Our target was a Knr4/Smi1-like domain-containing protein from Actinomycetes, possibly one domain of a longer chain. The site spanned helices, strands and loops, mixing hydrophobic side chains with acidic ones.

Here is the target: MALPPDLLARLDAAVALYGAGEPATRGQLEEAVRGLRVALDPGYVELVGRHGGCFVGVPVHGLRNAPLLEDTDVATLTRTFRRDGWDVAEEGLVIGFDGSGNPLVVTNDGPVVTSDHDTGERYVLAETFADLLDQNVPDLAPPEGER

And here is the starting binder, a nanobody: QVQLVETGGGLVQPGGSLRLSCTASGFDFNVYAMRWVRQAPGKGLEWLSGIFPGGTMTTYADSVKGRFTISRDNAKNTLYLQMNSLQPDDTAVYFCAASLPFGSMSSVSEDDIDYWGQGTQVTVSS

In silico complex, binder last:
Amino acid sequence: MALPPDLLARLDAAVALYGAGEPATRGQLEEAVRGLRVALDPGYVELVGRHGGCFVGVPVHGLRNAPLLEDTDVATLTRTFRRDGWDVAEEGLVIGFDGSGNPLVVTNDGPVVTSDHDTGERYVLAETFADLLDQNVPDLAPPEGER
Amino acid sequence: QVQLVETGGGLVQPGGSLRLSCTASGFDFNVYAMRWVRQAPGKGLEWLSGIFPGGTMTTYADSVKGRFTISRDNAKNTLYLQMNSLQPDDTAVYFCAASLPFGSMSSVSEDDIDYWGQGTQVTVSS
């Protein structure tokens, strides 16, 4: 289990609200990213395997995304950012982009990074994919029975 | 009944500051992306800034980056825009807007917005 159970419960609640994509297996993800030289983060694989591409306070593209997300699979997204000259996109898998169009990159080494399109400056957004999710998942009302 | 009500506009001299507020009611503010938009006299809508429901991911148009700061207080159902170093070409009606996320926070169609505020006038005059 790559995601902490309490985080996973919060992610489930967010997906119940925002909608799910179509789950993808590790094998399907590996096939889709073949040739991109990416390491699939275990937490990313777990989330997309459970809910598909989804919005959980931050966009996480899979192979088939929830309707709220743009209909671009994670492999196509990664190729597009690399083709368009984003150096950080070479460091791993581009799982989404922020509101300014900057890529969210889960690096092969673990940290999640972006690049500011205005300055070209590289930023570390979170030390791990799980930390990125924890920082962004909205605080939703707990299920009945806890309050 | 959904309402978004902007306050804090007014007349300010160049180089001055203003803080706009947008108070929401009638919907679950916590789960909406929020945005600031302005319309200068005789011009179209200009998208300025957006903020994700969690409040940690923000975006800014190049024209306001470094001068404006978006924030939200989900406990108060309120969106803010701190505007510093104001110049005459910042003169406009400023609107808050709400949408369920998301395709793109940086590429916004009017059709993607679920709720609009009424707007507040900001005038920067020497």

Numbering runs sequentially along each chain, without an antibody scheme. Every structure and every verdict on binding came from computation, not measurement.

At the outset, the binder's Phe52 and Pro53 in CDR2, and Pro101 in CDR3, gathered around target Phe55. Each new design was compared with the working design, meaning the best so far, and its mutations were kept only if it improved the prediction.

We begin in CDR3 with p.Gly103Asp, at a glycine that only grazed target Leu68. This design was predicted to bind better and became the working design. The aspartate lay against target Pro59, His61 and Phe97 and hydrogen-bonded to His61, probably giving the loop an anchor that glycine could not.

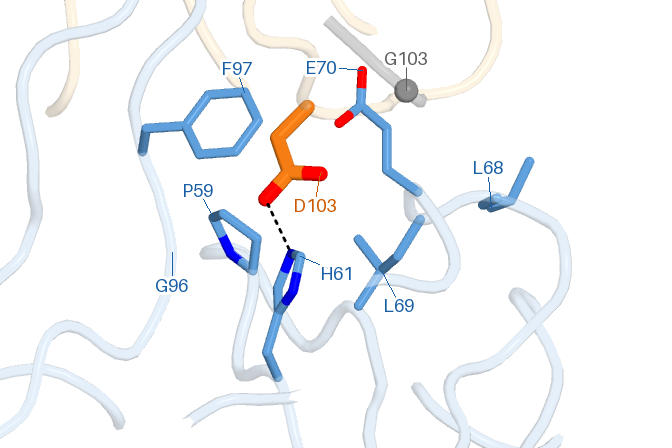
Binder p.Gly103Asp, with the old residue gray and the new orange, beside target Pro59, His61 and Phe97 in blue. Dashes in these pictures mark polar contacts in a single prediction; some don't hold up in repeat predictions, and the text doesn't count them.

Next, p.Asp103Thr replaced that partner of target His61. Predicted binding was worse. Threonine touched target Pro59 and Leu69 without bonding to the histidine, which suggests that the bond mattered.

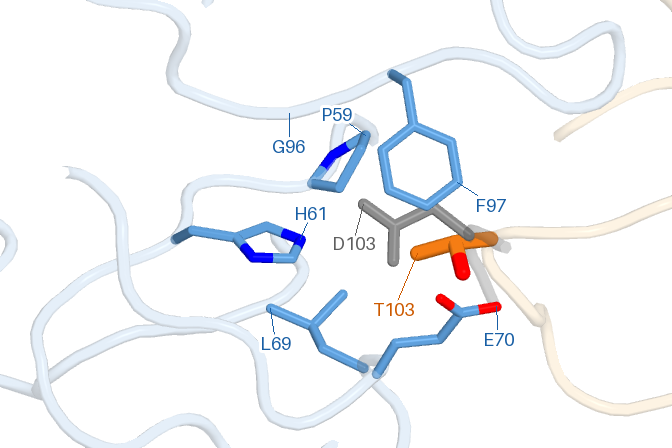
Binder p.Asp103Thr beside target Pro59, His61 and Leu69.

Over in CDR1, p.Asn30Arg changed a residue that brushed target Pro138 and Asp139. It was predicted to bind better, so it was kept. Arginine hydrogen-bonded to the target backbone at Asp139 and Ala141 and rested on Leu140. Its length likely brought hydrogen-bond donors within reach of that backbone.

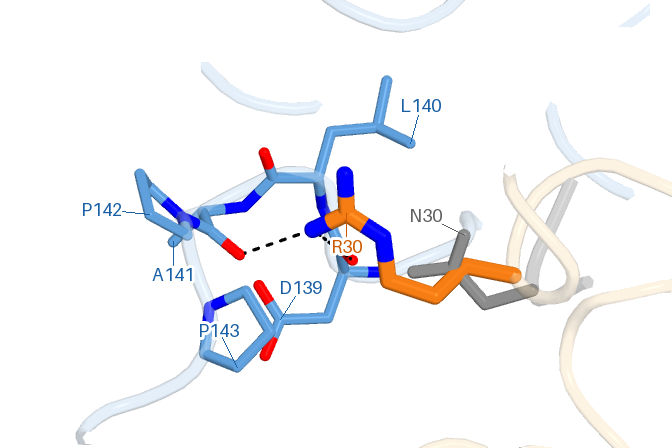
Binder p.Asn30Arg near target Asp139, Leu140 and Ala141.

Then came p.Met105Phe in CDR3, where the methionine now only skimmed target Gly99. Predicted binding was about the same, and methionine stayed. The ring met target Phe97, apparently with little net benefit.

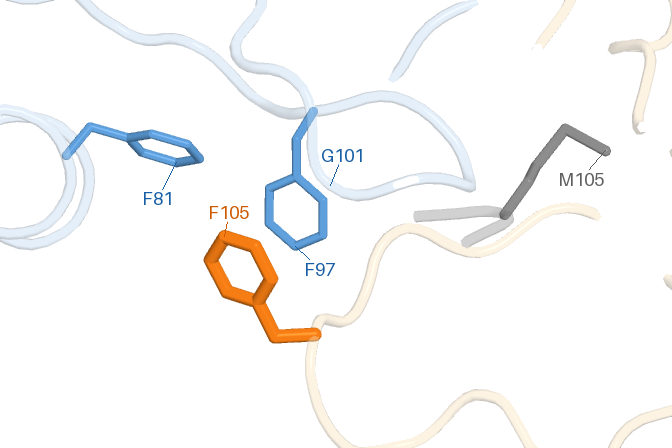
Binder p.Met105Phe near target Phe81 and Phe97, with the old binder laid onto the new pose.

Now consider p.Phe52Tyr + p.Asp103Phe + p.Ser106Gly. Binder Phe52 had leaned on target Phe55, and Ser106, in CDR3, had grazed target Gly99. Binder Asp103 had touched the target's Leu69 and Phe97 and bonded to its His61 and Glu70 backbone, despite Glu70's like charge. The combination was predicted to bind far worse. Tyrosine added contact with target Asp98 and a bond to the Gly99 backbone, phenylalanine lay among target Phe55, Pro59, Leu69 and Phe97, and glycine scarcely reached target Gly101. Losing the aspartate's bonds may have hurt, though the blame cannot be separated.

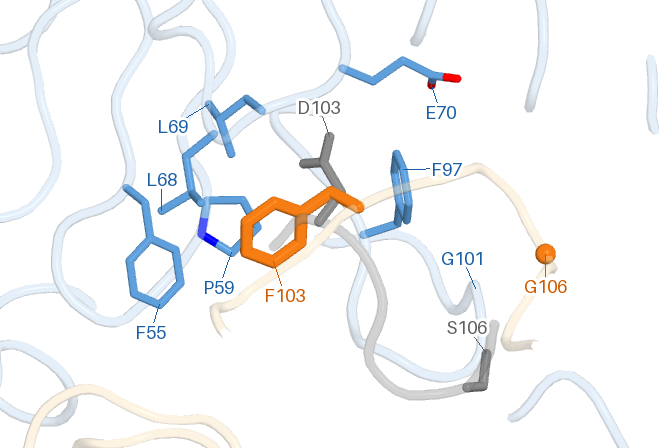
Binder p.Asp103Phe + p.Ser106Gly with target Phe55, Pro59, Phe97 and Gly101.

With p.Asp103Ile, a branched hydrocarbon replaced the residue bonded to target His61 and Glu70. The design was predicted to bind worse. Isoleucine nestled against target Pro59, Leu69 and Phe97, but packing seemingly could not make up for hydrogen bonds.

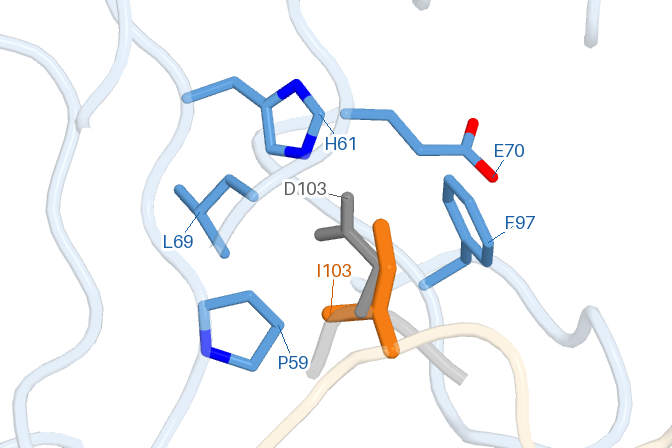
Binder p.Asp103Ile among target Pro59, Leu69 and Phe97.

What about p.Asp103Tyr, starting from the same contacts? The prediction was for worse binding. Tyrosine merely brushed target Leu68, perhaps because it could not place its hydroxyl where the carboxylate had been.

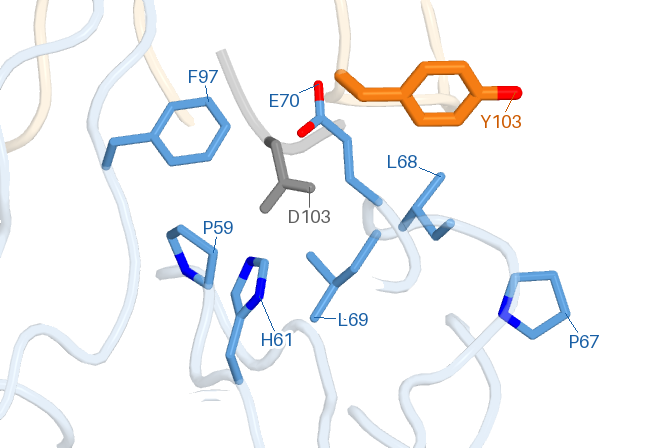
Binder p.Asp103Tyr near target His61, Leu68 and Glu70.

The design p.Asp28Asn + p.Pro101His + p.Ser104Leu spanned CDR1 and CDR3. The aspartate had no lasting target contact, the proline sat against target Tyr18 and Phe55, and the serine grazed target Gly99. It was predicted to bind far worse. No reliable pose emerged, so disruption of the proline's aromatic seat is only one possible cause.

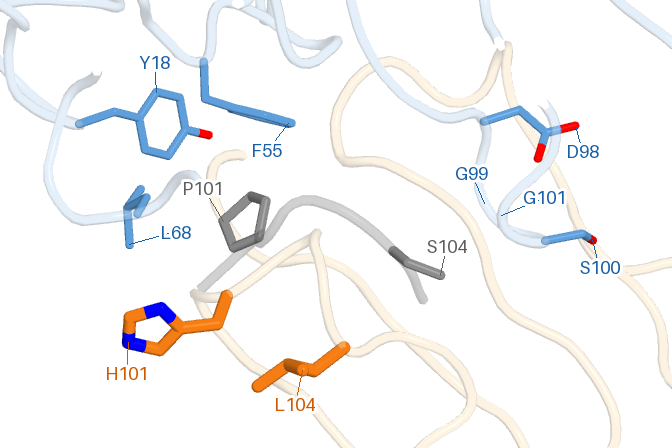
Binder p.Pro101His + p.Ser104Leu laid onto the earlier pose, near target Tyr18, Phe55 and Gly99.

Then p.Asp103Thr returned, now alongside binder Arg30, replacing the aspartate bonded to target His61 and Glu70. Once more it was predicted to bind worse. Threonine touched only target Pro59, again pointing to the lost bonds.

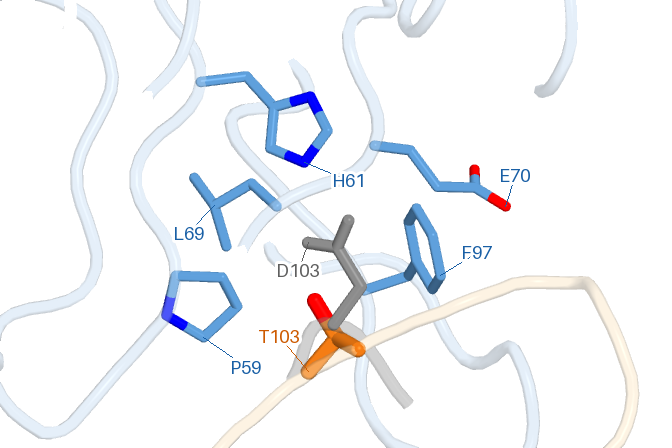
Binder p.Asp103Thr with target Pro59, His61 and Glu70.

Back in CDR1, p.Arg30Met exchanged the arginine that held the target backbone at Asp139 and Ala141. Modelled binding was worse. Methionine lay along target Asp139 and Leu140, but its side chain donates no hydrogen bonds, so length alone seemed insufficient.

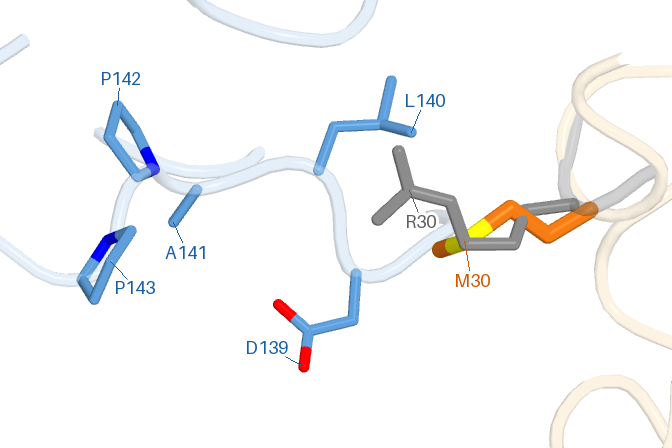
Binder p.Arg30Met beside target Asp139, Leu140 and Ala141.

In CDR2, p.Phe52Met replaced the ring resting on target Phe55. This one was predicted to bind far worse. Methionine still touched that residue, so the contacts do not explain the drop. Perhaps a flat, rigid ring fitted more closely than a flexible chain.

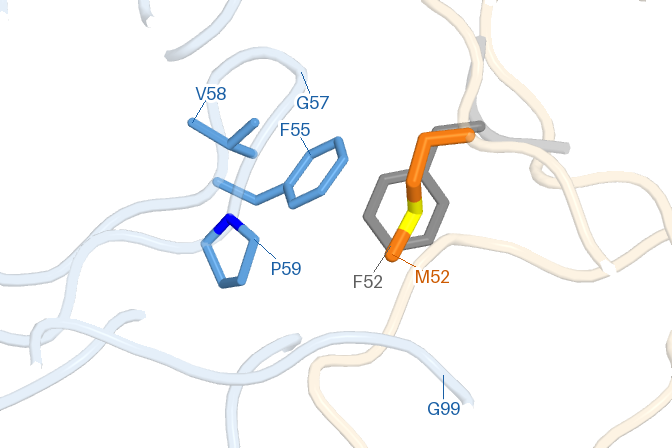
Binder p.Phe52Met near target Phe55, Val58 and Pro59.

Next door, p.Pro53Glu changed another partner of target Phe55. Far worse binding was predicted, and the nanobody could not be placed with confidence. Plausibly, a charge was unwelcome against that aromatic surface, or the loop needed proline's stiffness.

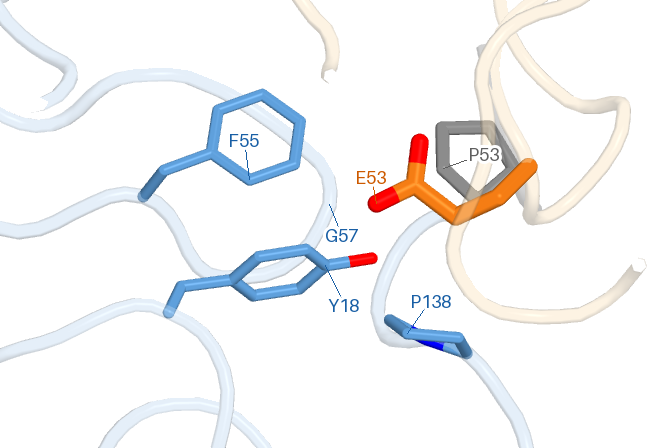
Binder p.Pro53Glu laid onto the earlier pose, near target Tyr18 and Phe55.

Take p.Gly54Glu + p.Asp103Asn + p.Ser106Thr. The CDR2 glycine had skimmed target Gln135 and Asn136, the aspartate had bonded to target His61 and Glu70, and the serine had brushed target Gly99. This design was predicted to bind far worse. With no trustworthy pose, we cannot say which mutation was responsible.

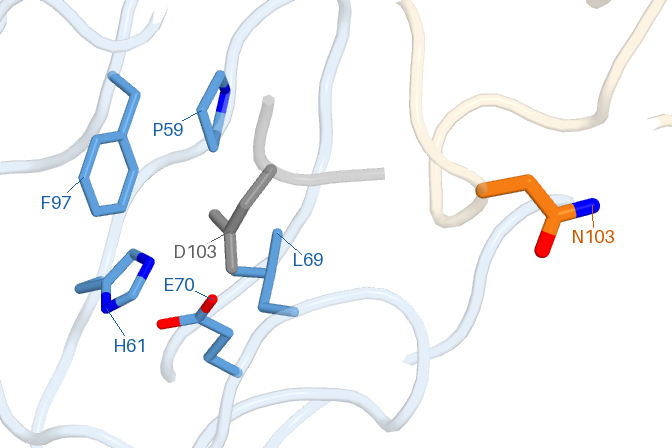
Binder p.Asp103Asn laid onto the earlier pose, near target His61, Glu70 and Phe97.

The mutation p.Arg30Glu reversed the charge of the residue bonded to target Asp139 and Ala141. It was predicted to bind worse. Glutamate hardly reached target Asp139, probably because it offered no side-chain donor and faced another acid. Binder Met57 also lost contact with target Asp98.

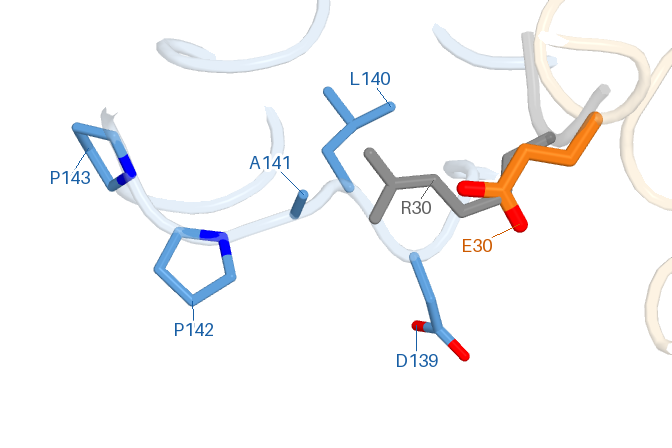
Binder p.Arg30Glu near target Asp139, Leu140 and Ala141.

In CDR2, p.Thr59Tyr replaced a threonine that touched target Gly99 and Ser100 and hydrogen-bonded to the latter. Predicted binding was better, and tyrosine joined the working design. It covered the same residues without that bond, so a broad ring may have suited this loop. Binder Met57 also gained packing against target Leu104, and binder Asp103 against target His61.

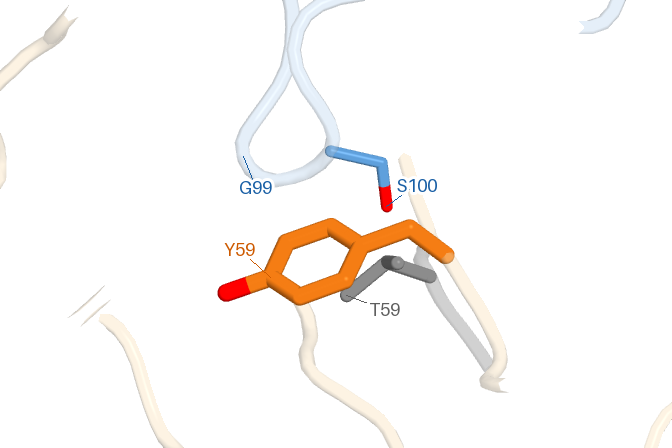
Binder p.Thr59Tyr beside target Gly99 and Ser100.

Then came p.Met57Ile + p.Thr58Ala + p.Met105Phe. In CDR2, Met57 had touched target Val58 and Leu104, while Thr58 had no steady partner. In CDR3, Met105 now lay against target Phe81 and Phe97. The design was predicted to bind better, and all three were kept. Isoleucine retained target Val58, and alanine grazed target Asp98. Phenylalanine settled among target Glu70, Thr72, Leu77 and Phe97, its backbone bonding to Glu70. New backbone bonds also linked binder Tyr60 to target Ser100 and binder Asp103 to target Leu68. The loops may have seated more snugly, but no single mutation earns the credit, especially as p.Met105Phe alone had earlier changed little.

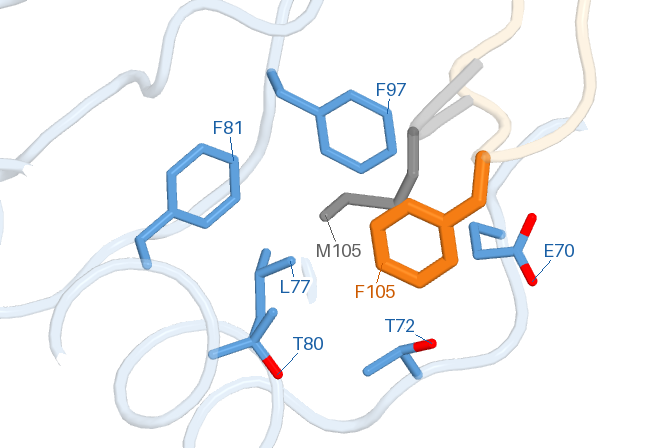
Binder p.Met105Phe among target Glu70, Thr72, Leu77 and Phe97.

That was the best design overall, carrying p.Asn30Arg + p.Met57Ile + p.Thr58Ala + p.Thr59Tyr + p.Gly103Asp + p.Met105Phe. It was predicted to bind far better than the start, with a confidently modelled interface.

Its sequence was: QVQLVETGGGLVQPGGSLRLSCTASGFDFRVYAMRWVRQAPGKGLEWLSGIFPGGTIAYYADSVKGRFTISRDNAKNTLYLQMNSLQPDDTAVYFCAASLPFDSFSSVSEDDIDYWGQGTQVTVSS

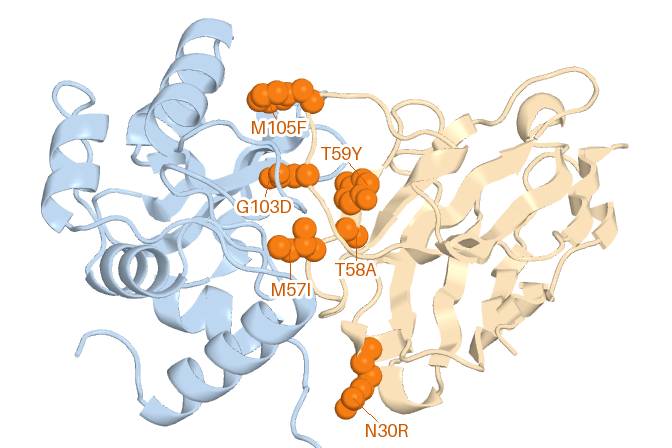
The final complex, with the target pale blue, the binder pale orange and side chains that differ from the start as orange spheres.

So what did this target want? Around target Phe55, the predictions favored keeping the binder's aromatic Phe52 and compact Pro53, and probably Pro101, which was never changed alone. At binder position 103 they favored aspartate, bonding to target His61 and the nearby backbone, and at position 30 a long hydrogen-bond donor, arginine, reaching the backbone of target Asp139. They also favored binder Tyr59 over target Gly99 and Ser100, and binder Ile57, Ala58 and Phe105 as a set.

On the binder, the predictions argued against methionine at 52, glutamate at 53, methionine or glutamate at 30, and threonine, isoleucine or tyrosine at 103. At positions 30 and 103 especially, they discouraged trading hydrogen bonds for packing alone.